Mutating a minibinder against a rhodanese-like protein

The target is a rhodanese-like domain-containing protein from Elusimicrobia bacterium UBA7019, possibly a single domain of the full protein.

Target sequence: MVKEISAQDFVKLDKTKITIIDMREETEYSDSHFEGSINIPVSKFWAGIDSIPKGKAVYVFCNSGYFSEEMVILLEERGYDATNVLGGYKEIKNFMI

The starting design is a minibinder of 88 residues: DEFIRRLEDLKRKARNSKVYSVLSIPINAAERLWLEGNEDFEETARFQIIFIESMIANPGLGLSEEDKNFGREFIEILKEMIEEFRKR

The two are predicted to dock like this:
Amino acid sequence: MVKEISAQDFVKLDKTKITIIDMREETEYSDSHFEGSINIPVSKFWAGIDSIPKGKAVYVFCNSGYFSEEMVILLEERGYDATNVLGGYKEIKNFMI
Amino acid sequence: DEFIRRLEDLKRKARNSKVYSVLSIPINAAERLWLEGNEDFEETARFQIIFIESMIANPGLGLSEEDKNFGREFIEILKEMIEEFRKR
Repeated sequence: MVKEISAQDFVKLDKTKITIIDMREETEYSDSHFEGSINIPVSKFWAGIDSIPKGKAVYVFCNSGYFSEEMVILLEERGYDATNVLGGYKEIKNFMI
Repeated sequence: DEFIRRLEDLKRKARNSKVYSVLSIPINAAERLWLEGNEDFEETARFQIIFIESMIANPGLGLSEEDKNFGREFIEILKEMIEEFRKR
């Protein structure tokens, strides 16, 4: 079962209590991104996974939320408390200020 | 569906491998999006290809050549599916 959160509820979360992973490509992230997110592009996932802090809930997204759904499953297998943000960055940007 | 059969064959061949869960999860997602005709299939499959390429390229994962070949087969199937998807 993949844990999911709406983009609307996601943007309300206390950023100091969570880790936010944006898996989009570096150029997309540099163009615009959710404040407080860490960019771990898919191409660098295996090298970057160890940098994800233990002890905080992890929230993950890509552009649409379909690929990041798969990543939540894999992250949970590795002991992370992971949640997919529904609709990905496409939805998150609608709720950014 | 010929692509679905090939993906299911790949899962069966890789069932006892070190890479089974890393492959089976994206395979299941690719099958779902493909059968739905989901407009996000191509983007998702491109990210899956990048993801598996990065796995194969990481020496720290301790993958055998057989493990890597399962990954390469998945990539090959995904590339063919993307080409066919674009014709629709």

All structures and changes in binding described here are computational predictions, and none has been confirmed by measurement.

The binder meets the target mainly through helices 2 and 3. On helix 2, Ile25 and Ala29 lie against the target helix carrying Glu70, while Ser21 hydrogen-bonds to the target's Glu77 and Arg32 forms a salt bridge with its Glu69. The following loop reaches the target's Tyr66 and Lys90. Helix 3 covers a largely hydrophobic patch that includes the target's Val42, Trp46 and Phe67. Each trial is made on, and compared with, the best design so far, called the template. Mutations are always in the binder.

Trial 1. Phe47→Pro replaces a ring on helix 3 that rests on the target's Val42 and Phe67. In the model, it appears to impair binding. Proline keeps only the Phe67 contact, and the binder's Glu43 loses its hydrogen bond to the target's Asn63. Proline cannot donate a backbone hydrogen bond, so it probably disturbs the helix. The template keeps Phe47.

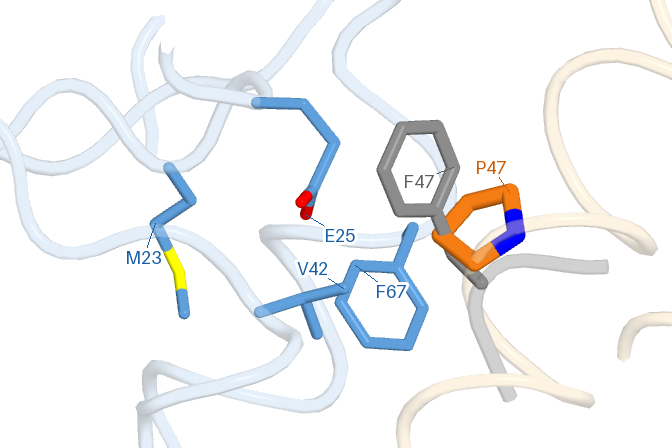
Phe47→Pro near the target's Met23, Glu25, Val42 and Phe67, with the old side chain gray, the new one orange and target residues blue. Only one of the repeated predictions is pictured each time, with dashes for its possible hydrogen bonds; only those that persist from model to model count as bonds in the text.

Trial 2. Phe51→Asn changes a helix 3 residue nestled among the target's Val42, Phe45, Trp46, Phe67, Met71 and Leu74, with a backbone hydrogen bond to Trp46. The predicted stability of the complex is about the same. Asparagine touches only Val42 and Phe67, and the binder's Ser54 loses its hydrogen bond to Trp46. The contacts do not explain why so much lost packing costs so little. Phe51 stays.

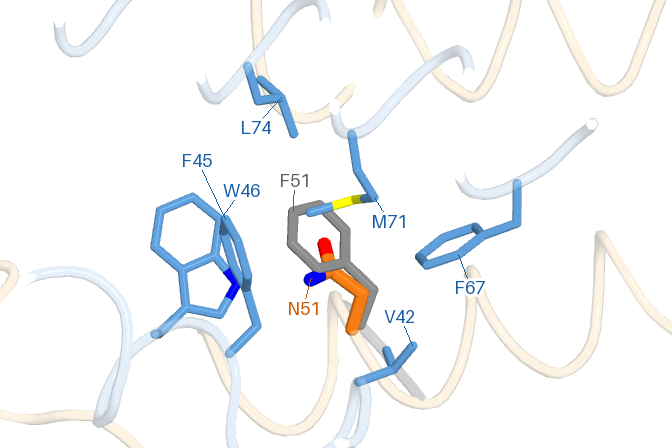
Phe51→Asn among the target's Val42, Phe45, Trp46, Phe67, Met71 and Leu74.

Trial 3. Met55→Ile alters a helix 3 side chain lying on the target's Trp46. When it is modeled, the complex is essentially unaffected. Isoleucine covers the same ring, although the binder's Phe51 and Ser54 lose their hydrogen bonds to it. One hydrophobic side chain seems to stand in for another, and the template is unchanged.

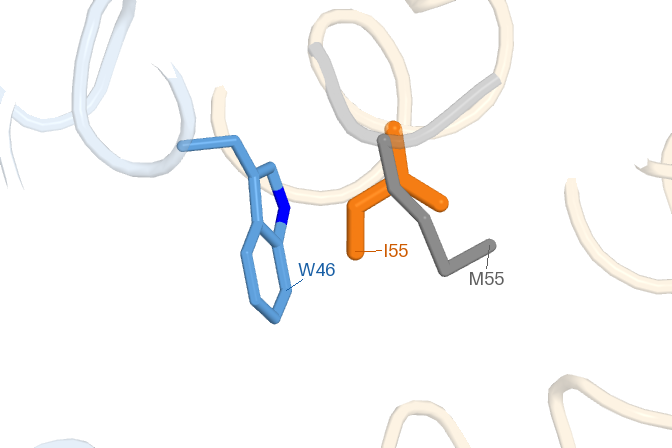
Met55→Ile beside the target's Trp46.

Trial 4. Pro26→His replaces a helix 2 residue that only grazes the target's Glu70. This variant gains predicted affinity. Histidine lies against the target's Phe67 and Glu70 and hydrogen-bonds to the latter. Giving that carboxylate a partner is a likely benefit, and removing a proline may also steady the helix. His26 enters the template.

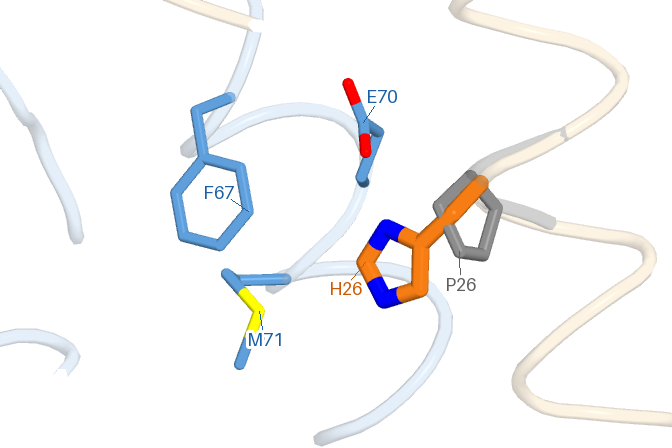
Pro26→His near the target's Phe67, Glu70 and Met71.

Trial 5. Met55→Glu puts an acid in place of the methionine on the target's Trp46. Per the model, binding moves neither up nor down. Glutamate still lies on the ring and adds a hydrogen bond to it. Elsewhere, the binder's Glu43 gains a salt bridge to the target's Lys90, while Ser21 loses its bond to the target's Glu77. These shifts may offset one another. Met55 is retained.

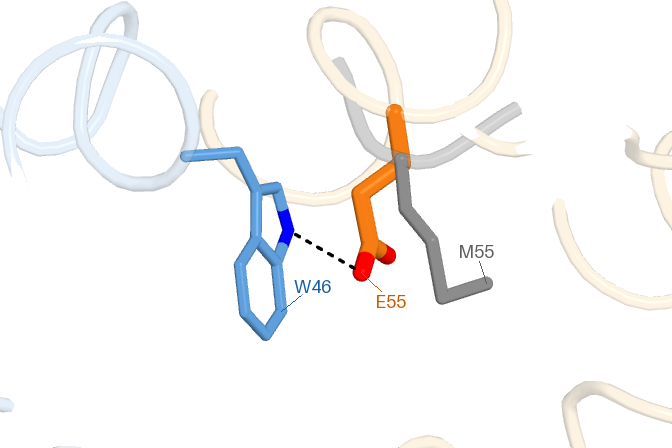
Met55→Glu beside the target's Trp46.

Trial 6. Glu43→Leu changes a helix 3 residue that hydrogen-bonds to Asn63 in a target loop. The modeled mutation appears to leave binding much as it was. Leucine rests against Asn63 instead, and the binder's Thr44 and Phe47 pick up contacts with the target's Tyr66 and Asn63, respectively. The hydrogen bond seems replaceable by packing, without net gain, so Glu43 remains.

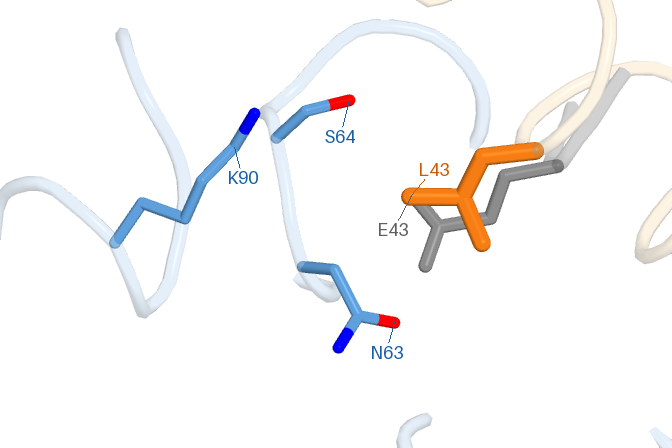
Glu43→Leu near the target's Asn63, Ser64 and Lys90.

Trial 7. Phe51→Leu returns to the ring in the hydrophobic pocket around the target's Trp46 and Phe67. It is predicted to stabilize the complex. Leucine keeps the backbone hydrogen bond and all the packing except that with Leu74, which the binder's Ile25 now touches. His26 slips off the target's Phe67. Leucine may fit more comfortably than the bulky ring, which would also help explain why asparagine, similar in size but polar, broke even. Leu51 joins His26 in the template.

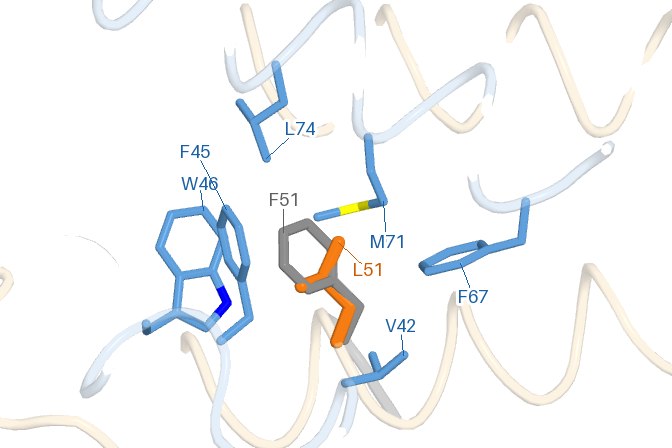
Phe51→Leu among the target's Val42, Phe45, Trp46, Phe67, Met71 and Leu74.

Trial 8. Phe47→Gln swaps the ring on the target's Val42 and Phe67 for a flexible amide. The variant keeps roughly the same predicted affinity. Like proline, glutamine holds Phe67 and gives up Val42. Since glutamine suits a helix, the comparison suggests that proline's cost came from the backbone more than from the missing ring. Phe47 stays.

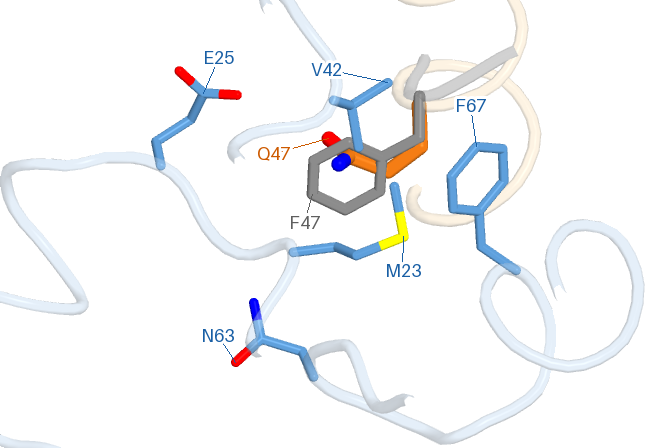
Phe47→Gln near the target's Met23, Glu25, Val42, Asn63 and Phe67.

Trial 9. Asn58→Phe changes a residue in the loop after helix 3 that just brushes the target's Trp46 and Ala47. When it is modeled, the complex is about as stable as before. Phenylalanine packs against both residues, but burying more surface at this edge apparently adds little. The mutation is not kept.

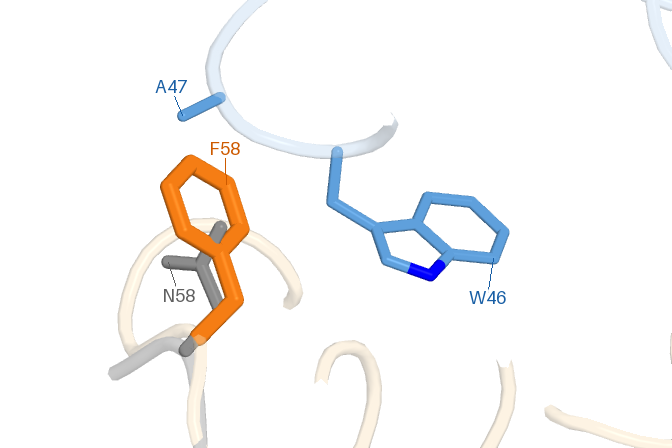
Asn58→Phe beside the target's Trp46 and Ala47.

Trial 10. Glu43→Tyr again replaces the hydrogen-bond partner of the target's Asn63. Predicted binding stays level with the template. Tyrosine lies against the target's Cys62 and Asn63, and the binder's Asp40 gains a hydrogen bond to the target's Ser64. With acidic, aliphatic and aromatic residues faring alike, position 43 looks permissive. Glu43 is retained.

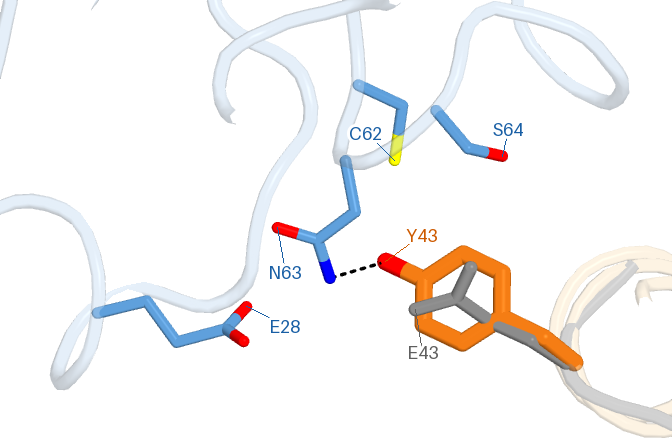
Glu43→Tyr near the target's Glu28, Cys62, Asn63 and Ser64.

Trial 11. Leu51→Ser shortens the side chain that meets the target's Val42, Phe45, Trp46, Phe67 and Met71. In the model, it appears to weaken binding. Serine keeps the backbone hydrogen bond but packs only on Phe67. New hydrogen bonds from the binder's Ser54 and Asn58 to the target's backbone do not compensate, probably because the pocket that leucine filled is left largely empty. Leu51 stays.

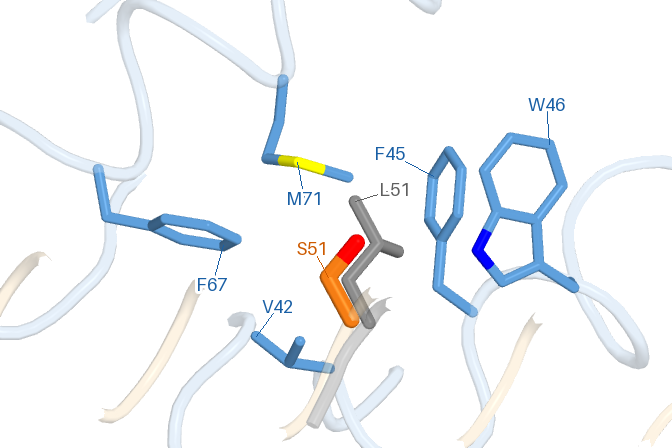
Leu51→Ser among the target's Val42, Phe45, Trp46, Phe67 and Met71.

Trial 12. Leu51→Lys exchanges the leucine in that same pocket for a long, basic side chain. It is predicted to destabilize the complex severely. The model finds no reliable placement for the binder, so new contacts cannot be read. A likely cause is the cost of stripping water from a charge and burying it among nonpolar residues. The template keeps Leu51.

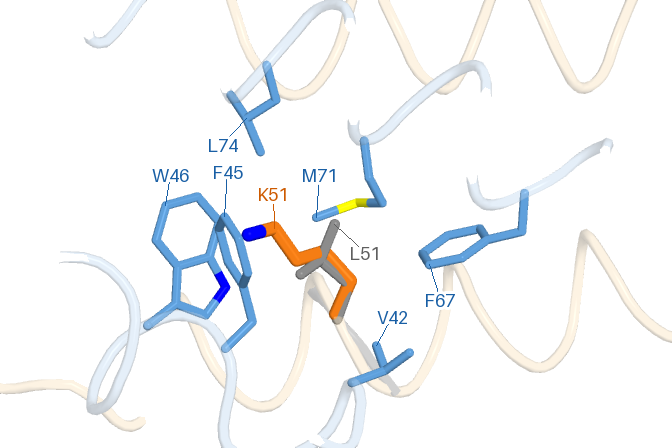
Leu51→Lys, laid onto the earlier design's pose, among the target's Val42, Phe45, Trp46, Phe67, Met71 and Leu74.

Trial 13. Gln48→Glu changes a helix 3 residue that lies on the target's Phe67 and Glu70 and hydrogen-bonds to Glu70. When it is modeled, the complex is little affected. The packing survives, but the hydrogen bond gives way to a close approach of like charges. A penalty would be expected, and the contacts do not explain its absence. Gln48 remains.

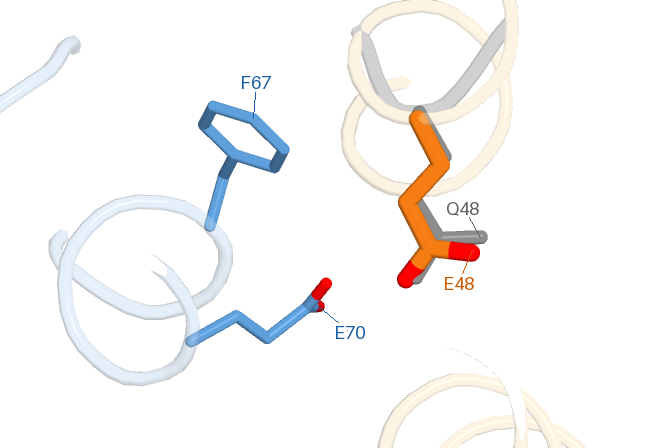
Gln48→Glu beside the target's Phe67 and Glu70.

Trial 14. Asp40→Tyr alters a residue in the loop before helix 3 that, in the current template, rests on the target's Tyr66. The variant gains predicted affinity. Tyrosine packs against the target's Ser64 and Tyr66 and hydrogen-bonds to its Lys90. The binder's Glu43 gains a hydrogen bond to Ser64, while Asn38 loses one to Tyr66. A broad ring with a polar tip plausibly suits this mixed surface. Tyr40 is carried forward.

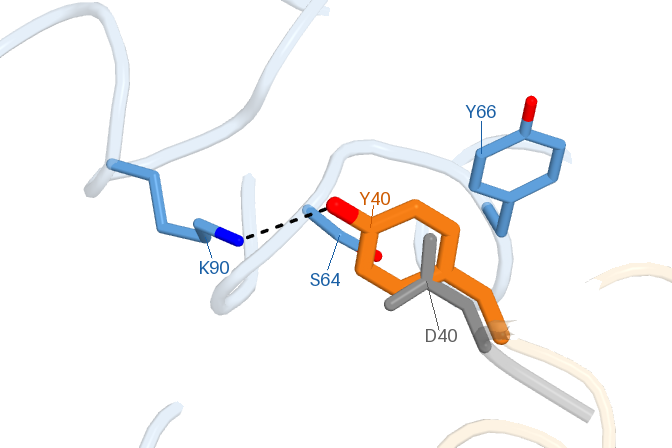
Asp40→Tyr near the target's Ser64, Tyr66 and Lys90.

Trial 15. Ile50→Met replaces a helix 3 residue touching the target's Val42 and Ser43. Per the model, binding holds about steady. Methionine leaves both and reaches the target's Glu25 instead, suggesting that the original contacts are not critical. Ile50 stays.

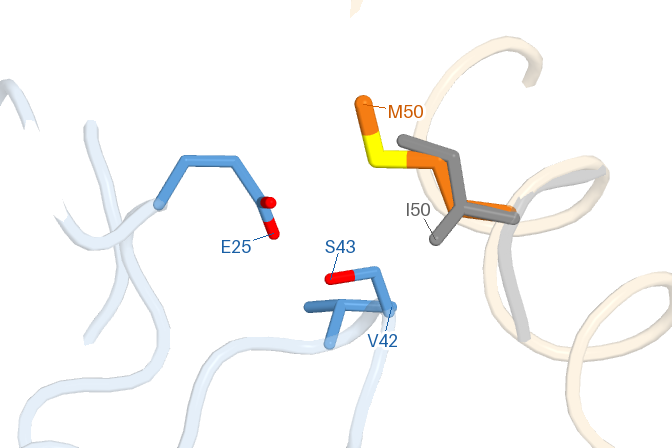
Ile50→Met near the target's Glu25, Val42 and Ser43.

Trial 16. Asn38→Trp enlarges a loop residue lying against the target's Tyr66. The modeled mutation appears to impair binding. Tryptophan hardly reaches Tyr66, the binder's Arg32 loses its salt bridge with the target's Glu69, and Tyr40 loses its hydrogen bond to the target's Lys90. The bulky ring may displace the loop and its neighbors. Asn38 is retained.

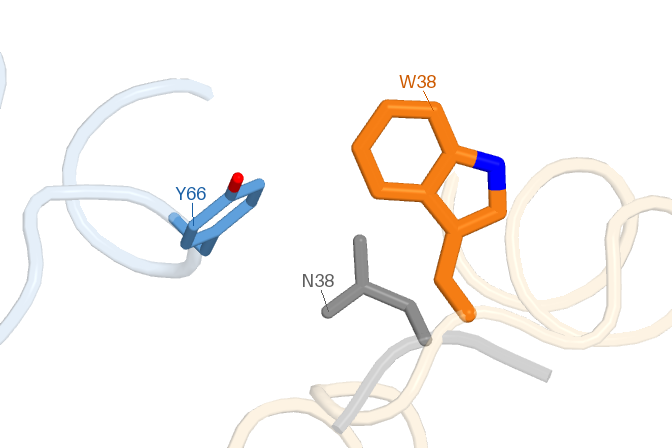
Asn38→Trp beside the target's Tyr66.

The best design overall carries Pro26→His/Asp40→Tyr/Phe51→Leu. It is predicted to bind far better than the starting design, and its interface is modeled with confidence.

Final sequence: DEFIRRLEDLKRKARNSKVYSVLSIHINAAERLWLEGNEYFEETARFQIILIESMIANPGLGLSEEDKNFGREFIEILKEMIEEFRKR

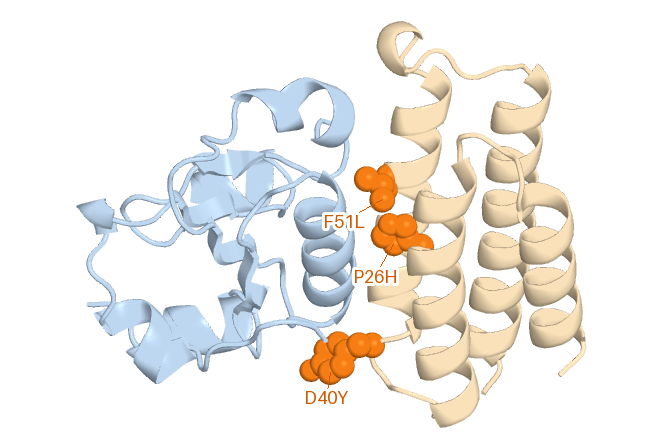
The final complex, with the target pale blue, the binder pale orange and side chains that differ from the start shown as orange spheres.

Against this target, the predictions favor a medium-sized hydrophobic side chain, leucine among those tried, at binder position 51, in the pocket formed by the target's Val42, Phe45, Trp46, Phe67 and Met71. They also favor a hydrogen-bonding residue such as histidine at 26, facing the target's Glu70, and a polar-tipped aromatic such as tyrosine at 40, spanning its Ser64, Tyr66 and Lys90. The binder's Ser21, Ile25 and Arg32 also contact the target in the final model, but their importance was not tested.

Binder positions 43, 48, 50, 55 and 58 accept the substitutions tried without predicted gain, as does 47 with glutamine, so extra contacts alone are a poor guide. The predictions argue against serine and especially lysine at 51, proline within helix 3 at 47, and a ring as bulky as tryptophan at 38.